User: The target is a gliding motility-related protein from Flavobacteriaceae.

Target sequence: MPKPDGFLALNYSEPKYIDYGSADCPYGFMKNTKAVVRYKSDCSAVLEYPEMNGALYLTYRPVENNIKELLIDAQKLTYEHVVKADNIAEEKYVNEYHGVYGMFYDVAGNAASQSQFYVTDSTSHFITGSIYFNVTPNYDSILPAAAYLKNDIRHLMESLRWKK

Starting minibinder: MERLEELVIDGVAETDDGEEVRYRVTLRREPATPGRPERVTVRITFAGSPRYRELNFPASQLPSWEERVRSAVRRFVELWPPLR

Backbone model:
């Protein structure tokens, strides 16, 4: 009794998360145990997901009295890649205690679309990120992986904390 | 018209430790303007927490609002203890 749609949604085990970060970088988050993290010297990072043949690319930038320019650039990256901007769902996350202000952009009705996001404290730290897949000749074959990584981004954003 | 149509729903979720978390969902329609179709804003707040979510999506996706809320509430309770 196979259920094709339900089977695609259950291609992967339930995610598990661990507290993660680098002592040299000003942020931490709950990392999916399936992800392998590589930090760069500027605190940008790549989270590789071998089971999904995909990665989450994080770009870190310090805020230097230029938060408005950083926000405009992040929004521009998202909206320049869509055919119809009115199809974009915006998912804002706010944690006022930790100073975490995030935005996740998702193209409505297209689960295979790439997604962009940012997280910032508006004064010191700015992170942008996006999903990439290594090689995907058939978009239907990446739908479960894309759904997984999009959910994982939401967990990353909602668990993010800034460090001293 | 008196005001924009709003829907307010209160709910209760349970953390892994068995604590009850009360939350409020406010759904508000944003009327269409030239060049911008009608959109919906869904705000999800949690009692006693500085964390909240605010979703903005085209009105054509309104039927998905309950799933979006359920997903956001699940993430909140899953992340409750780690955000000490």
């Amino acid at each position: 009794m196979p259920k094709p749609d339900g089977f695609l949604a259950l291609n992967y085990s339930e995610p598990k998360y661990i507290d993660y970060g680098s002592a040299d970088c000003p942020y931490g988050f709950m990392k999916n145990t399936k992800a392998v993290v590589r930090y760069k010297s500027d605190c940008s990072a790549v989270l590789e997901y071998p089971e999904m043949n995909g990665a989450l690319y994080l770009t870190y930038r310090p805020v230097e009295n230029n938060i408005k320019e950083l926000l405009i650039d992040a929004q521009k990256l998202t909206y320049e890649h869509v055919v119809k901007a009115d199809n974009i769902a915006e998912e804002k996350y706010v944690n006022e205690y930790h100073g975490v202000y995030g935005m996740f952009y998702d193209v409505a009705g297209n689960a295979a679309s790439q997604s962009q996001f940012y997280v910032t404290d508006s004064t010191s730290h700015f992170i942008t990120g996006s999903i990439y897949f290594n090689v995907t000749p058939n978009y239907d074959s990446i739908l479960p992986a894309a759904a997984y990584l999009k959910n994982d981004i939401r967990h990353l954003m909602e668990s993010l904390r800034w460090k001293k | 018209m008196e005001r924009l149509e709003e829907l307010v729903i209160d709910g209760v979720a349970e953390t892994d430790d068995g604590e009850e978390v009360r939350y409020r969902v406010t759904l508000r329609r944003e009327p269409a303007t030239p060049g911008r179709p009608e959109r919906v804003t869904v705000r999800i707040t949690f009692a006693g927490s500085p964390r909240y979510r605010e979703l903005n999506f085209p009105a054509s996706q309104l039927p998905s609002w309950e799933e979006r809320v359920r997903s956001a509430v699940r993430r909140f309770v899953e992340l409750w203890p780690p955000l000490r």

Every structure and outcome here comes from computational prediction, not measurement.

Is the binder with Y52->D and P82->M predicted to lose affinity for the target?

Advisor: Yes, predicted affinity falls sharply, and the binder has no reliable placement. Y52 originally pairs backbones with target V94 and rests against it, while P82 makes no steady contact. Aspartate suits strands poorly and may undermine that pairing, though neither edit is tested alone.

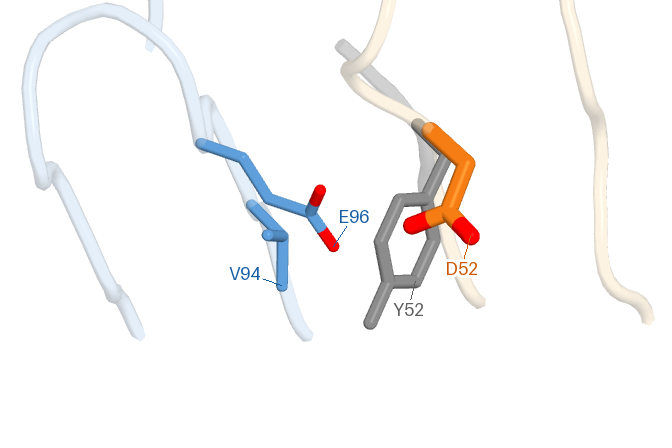
Y52->D overlaid on the earlier pose near target V94 and E96, with the old side chain gray, the new orange and target residues blue. Here and below, any dashes link polar atoms that lie close in one sampled model; the text counts only contacts that most of the models share.

User: Would the design with R51->L, L79->N and L83->S be expected to bind less well than the running best?

Advisor: Yes, less well in the prediction. L51 keeps R51's contacts with target Y93 and N95. On the binder's helix, L79 lies against target M30, E158 and S159, whereas N79 only grazes H155 and E158. Position 83 loses target S159. Replacing these leucines with polar residues probably costs hydrophobic contact.

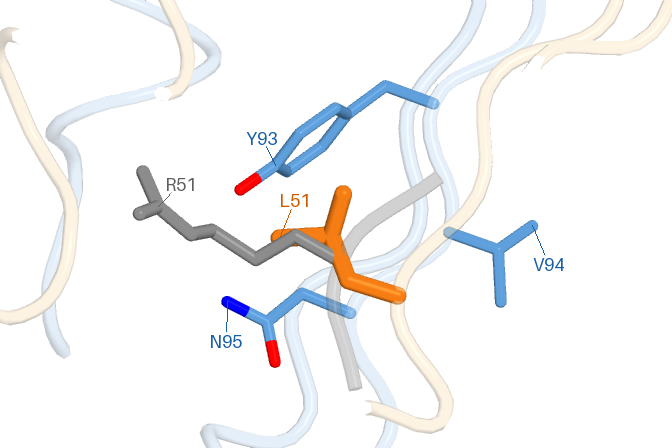
R51->L beside target Y93, V94 and N95.

User: Would L55->Q with R75->A disrupt modelled binding?

Advisor: Yes, modelled binding is severely disrupted, leaving no convincing complex. Strand residue L55 originally touches target E91, and helix residue R75 lies along target R154, H155 and E158, forming a salt bridge with E158. Alanine lacks that reach and charge, which may contribute.

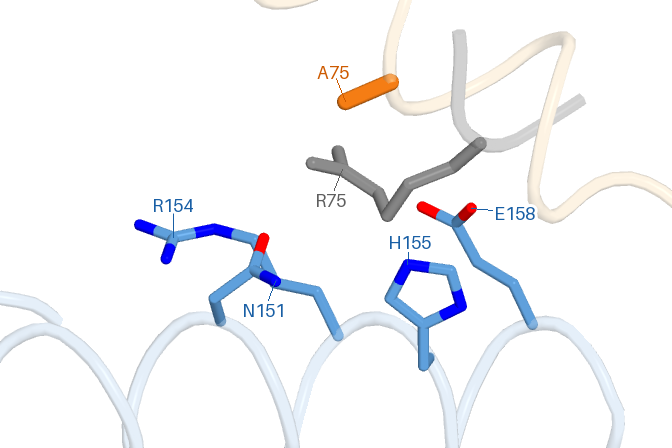
R75->A overlaid on the earlier pose near target N151, R154, H155 and E158.

User: Does the design with P37->G, P50->G and R51->I lose predicted affinity?

Advisor: No, it gains predicted affinity and becomes the running best. Loop position 37 trades packing against target D86 for a backbone hydrogen bond, and binder R39 adds a salt bridge there. G50 keeps the backbone bond to target E96 but loses Y97, while binder P58 reaches target A108. I51 still covers target Y93 and N95, and its branched side chain may steady the strand.

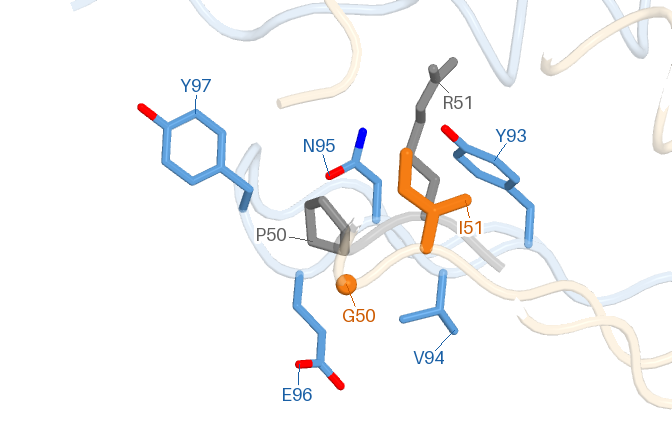
P50->G and R51->I along target Y93 through Y97.

User: Would adding R53->G and R75->K give weaker predicted binding than the running best?

Advisor: Yes, far weaker in the prediction, with the binder's position uncertain. Both arginines form salt bridges with target E158 beforehand, and R53 also leans on target Y93. Glycine removes that packing and may loosen the strand, while lysine keeps the charge but not arginine's shape.

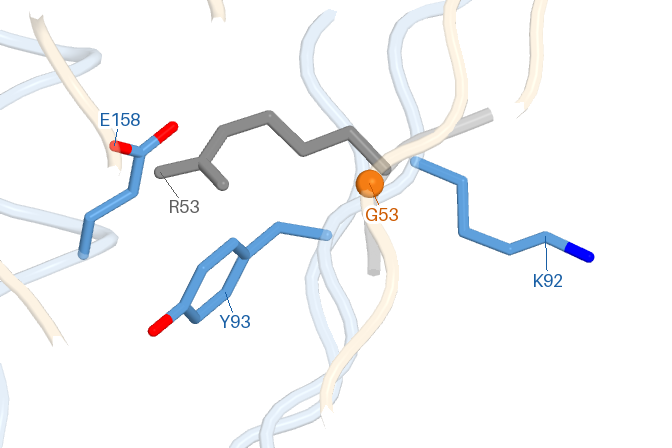
R53->G overlaid on the earlier pose near target K92, Y93 and E158.

User: Would G37->V, E54->K and L55->M disrupt predicted binding?

Advisor: No, predicted binding looks undisturbed, though the edits are not kept. V37 touches target D86 without the hydrogen bond, and M55 only brushes target E90 and E91. K54 loses the salt bridge to target K92 but retains the backbone pairing, suggesting that this bridge is dispensable.

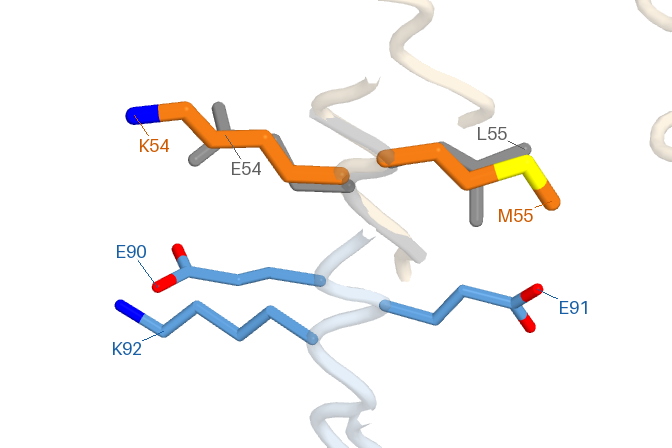
E54->K and L55->M beside target E90, E91 and K92.

User: Is affinity predicted to drop with R53->D, L55->Y and P82->E?

Advisor: Yes, predicted affinity drops steeply, and no dependable arrangement emerges. Aspartate puts a negative charge where R53 pairs with target E158, so repulsion is plausible. Tyrosine may also crowd L55's place against target E91. P82 only skims target H98 beforehand.

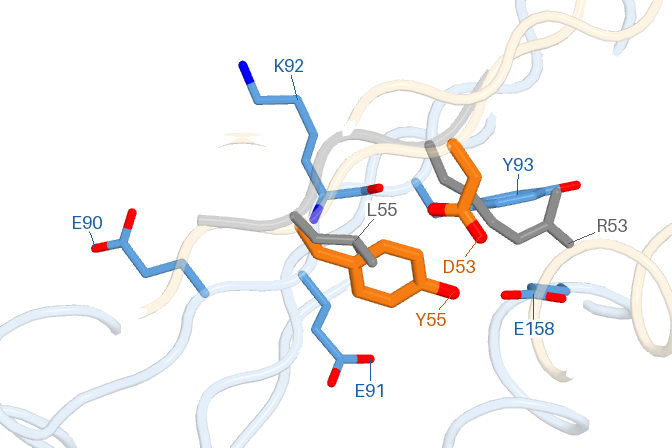
R53->D and L55->Y overlaid on the earlier pose near target E90 through Y93 and E158.

User: Would the design with R75->P and E78->D be expected to bind less well than the running best?

Advisor: Yes, far less well, with no trustworthy complex predicted. Proline removes R75's salt bridge to target E158 and, lacking a backbone hydrogen bond donor, probably distorts the helix. E78 has only a faint contact with target H155 to lose.

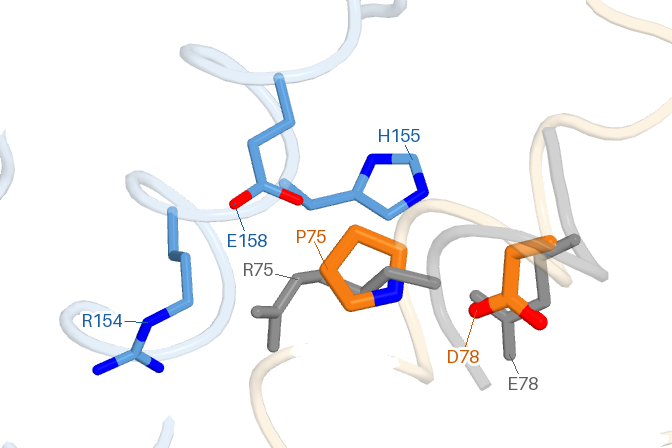
R75->P and E78->D beside target R154, H155 and E158.

User: Would R68->L with R84->L disrupt computed binding?

Advisor: Yes, computed binding is badly disrupted, and the binder cannot be placed reliably. Leucine cannot replace the salt bridge from helix residue R68 to target E91. That seems a greater loss than terminal R84's glancing contact with target H98, but either edit could matter.

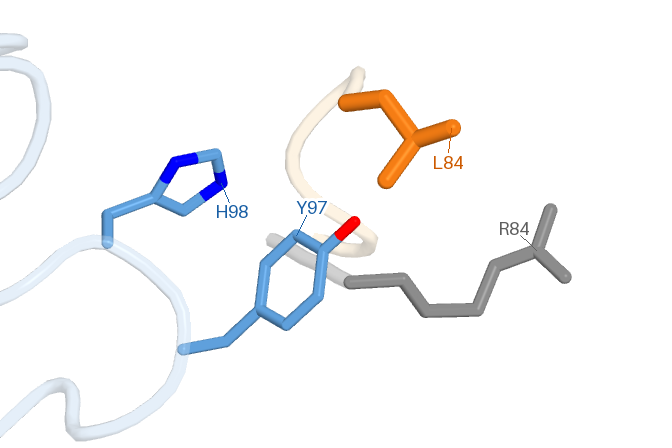
R84->L overlaid on the earlier pose near target Y97 and H98.

User: Does the design with E54->Y, L79->Y and L83->I lose predicted affinity?

Advisor: Yes, much predicted affinity is lost, and the new contacts are uncertain. Beforehand, E54 pairs with target K92, L79 nestles against target H155, E158 and S159, and L83 grazes target H98 and R161. Tyrosine may be too bulky where the helices meet, though the cause is unresolved.

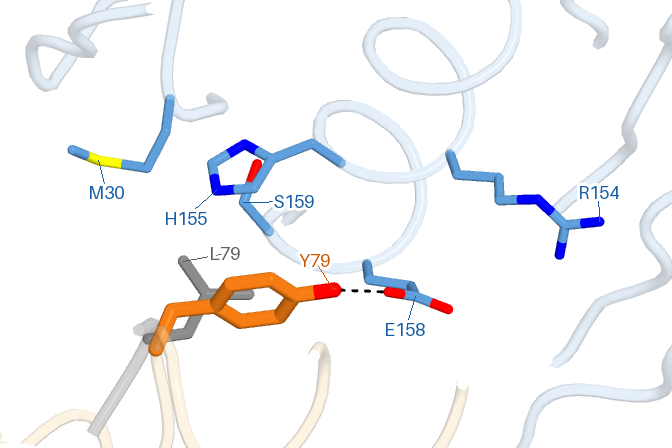
L79->Y among target M30, R154, H155, E158 and S159.

User: Would G37->P and G50->P leave predicted binding weaker than in the running best?

Advisor: No, it is predicted to bind about as well, and the running best stays. The restored prolines touch target D86 and Y97, replacing the glycines' hydrogen bonds to target D86 and E96. This design differs from the start only by R51->I, so isoleucine appears to supply most of the earlier gain.

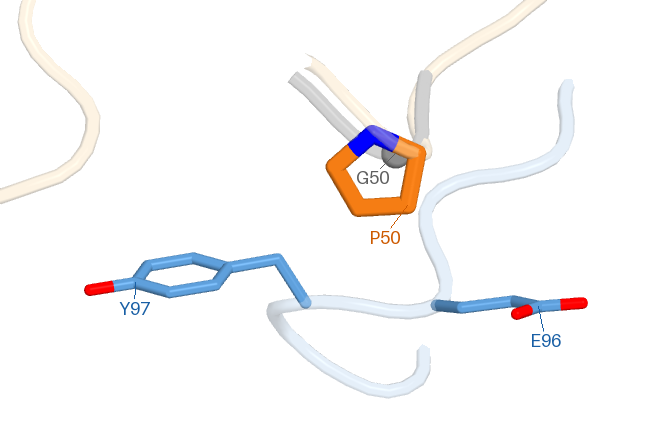
G50->P beside target E96 and Y97.

User: Would F57->L with R84->L disrupt modelled binding?

Advisor: Yes, modelled binding suffers greatly. Strand residue F57 sits against target A89, which the smaller leucine scarcely reaches, and binder P58 and Q61 both lose target A108. The ring may anchor this end of the strand. However, R84->L, which drops a faint contact with target H98, now appears in two large losses.

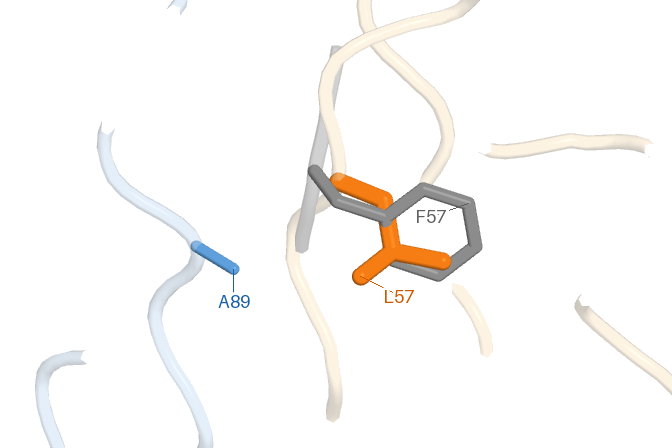
F57->L beside target A89.

User: Is the design with A47->D and R53->H predicted to lose affinity?

Advisor: No, it gains predicted affinity and becomes the running best. H53 keeps R53's packing against target Y93 and E158 without the salt bridge, and its compact ring may fit well beside the tyrosine. Loop position 47 has no steady target contact either way. The contacts do not explain the gain or show which edit supplies it.

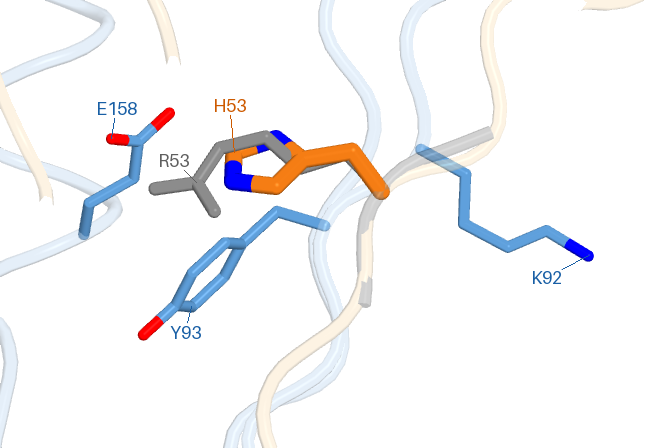
R53->H beside target K92, Y93 and E158.

User: Would the design with S49->D and R75->E be expected to bind less well than the running best?

Advisor: Yes, far less well, with no settled position predicted. Glutamate at 75 probably repels target E158, the arginine's former partner, despite the positive target R154 nearby. Loop residue S49 only brushes target Y97 beforehand.

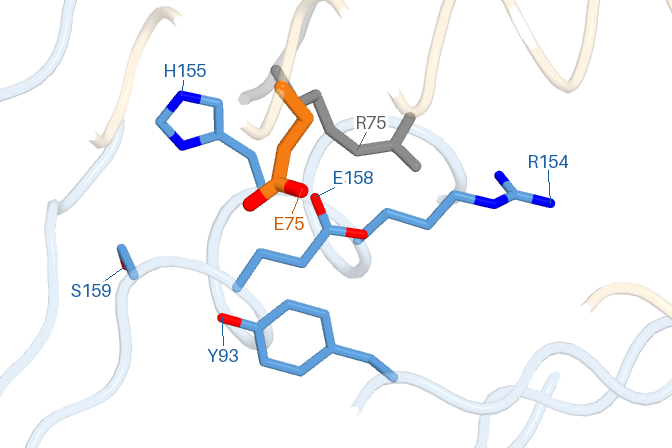
R75->E overlaid on the earlier pose near target Y93, R154, H155, E158 and S159.

User: Would G37->R, S49->I and E54->M disrupt predicted binding?

Advisor: Yes, predicted binding is heavily disrupted, without a credible complex. The original residues meet target D86, Y97 (faintly) and K92, respectively. Since positions 37 and 54 tolerate some other side chains, these contacts offer no clear explanation.

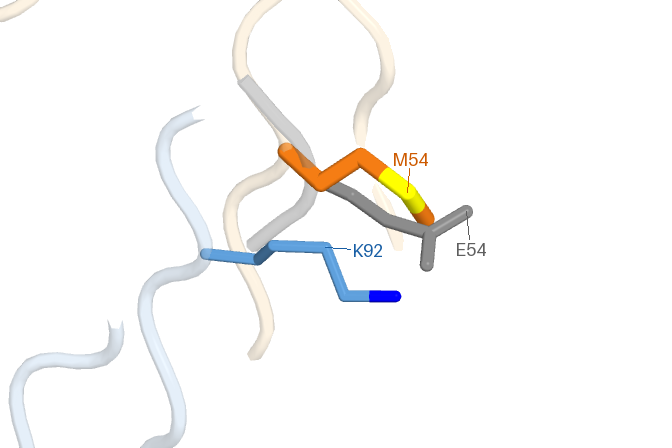
E54->M overlaid on the earlier pose near target K92.

User: Does the design with G50->E, F57->S and L79->F lose computed affinity?

Advisor: Yes, computed affinity falls a long way. E50 keeps the backbone bond to target E96 but brings like charges together, and S57 nearly loses target A89. F79 gains target M30 but loses E158, while binder R68 replaces R75 against target R154, suggesting a shifted helix. Any of these could contribute.

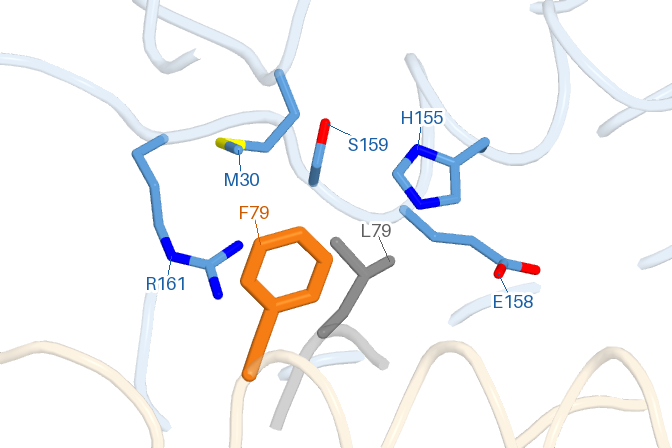
L79->F among target M30, H155, E158, S159 and R161.

User: Would Y52->N, R75->A and E78->Q give weaker predicted binding than the running best?

Advisor: Yes, far weaker in the prediction, with no reliable fit. The edits remove Y52's ring from target V94 and R75's charge from target E158, and alter E78, which hydrogen bonds to target H155. Strand and helix may both lose their hold.

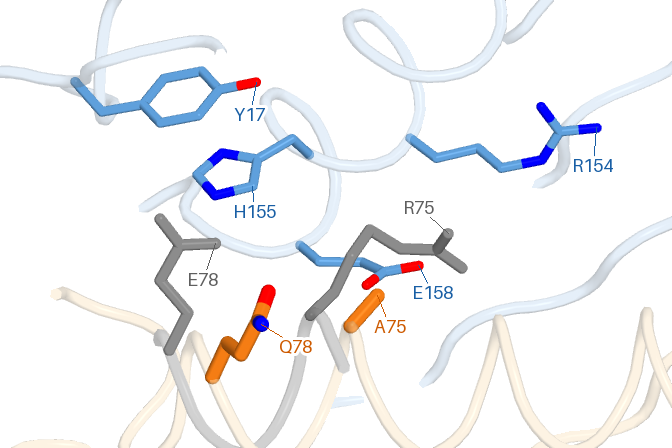
R75->A and E78->Q overlaid on the earlier pose near target Y17, R154, H155 and E158.

User: Which design is best overall?

Advisor: The one carrying P37->G, A47->D, P50->G, R51->I and R53->H. It has a confidently modelled interface and is predicted to bind far better than the start.

Its sequence: MERLEELVIDGVAETDDGEEVRYRVTLRREPATPGRGERVTVRITFDGSGIYHELNFPASQLPSWEERVRSAVRRFVELWPPLR

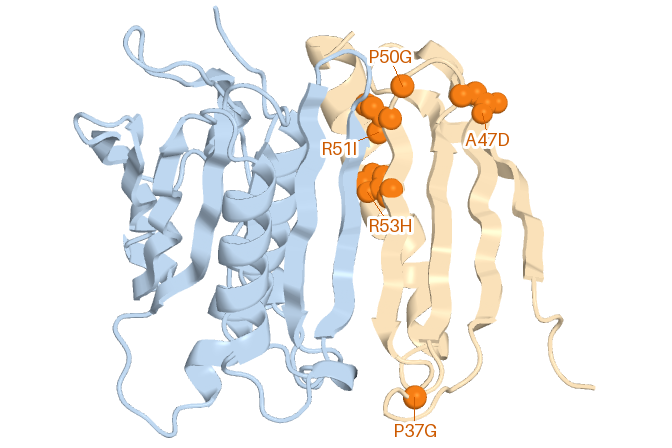
The final complex, with the target pale blue, the binder pale orange and side chains that differ from the start as orange spheres.

User: What does this target want from a binder?

Advisor: The predictions favor an extended segment whose backbone at 50, 52, 54 and 56 pairs with target E96, V94, K92 and E90. Along it, they favor isoleucine at 51 and histidine or arginine at 53 against target Y93, and aromatic rings at 52 and 57 against target V94 and A89. Loop positions 37 and 50 accept glycine or proline.

On the binder's helix, they favor arginines at 68 and 75 for target E91 and E158, and leucines at 79 and 83. Because edits come in groups, most single-position preferences are inferences. With that caution, the predictions argue against acidic residues at 53 or 75, proline at 75, smaller side chains at 52 or 57, and polar or bulky aromatic residues at 79.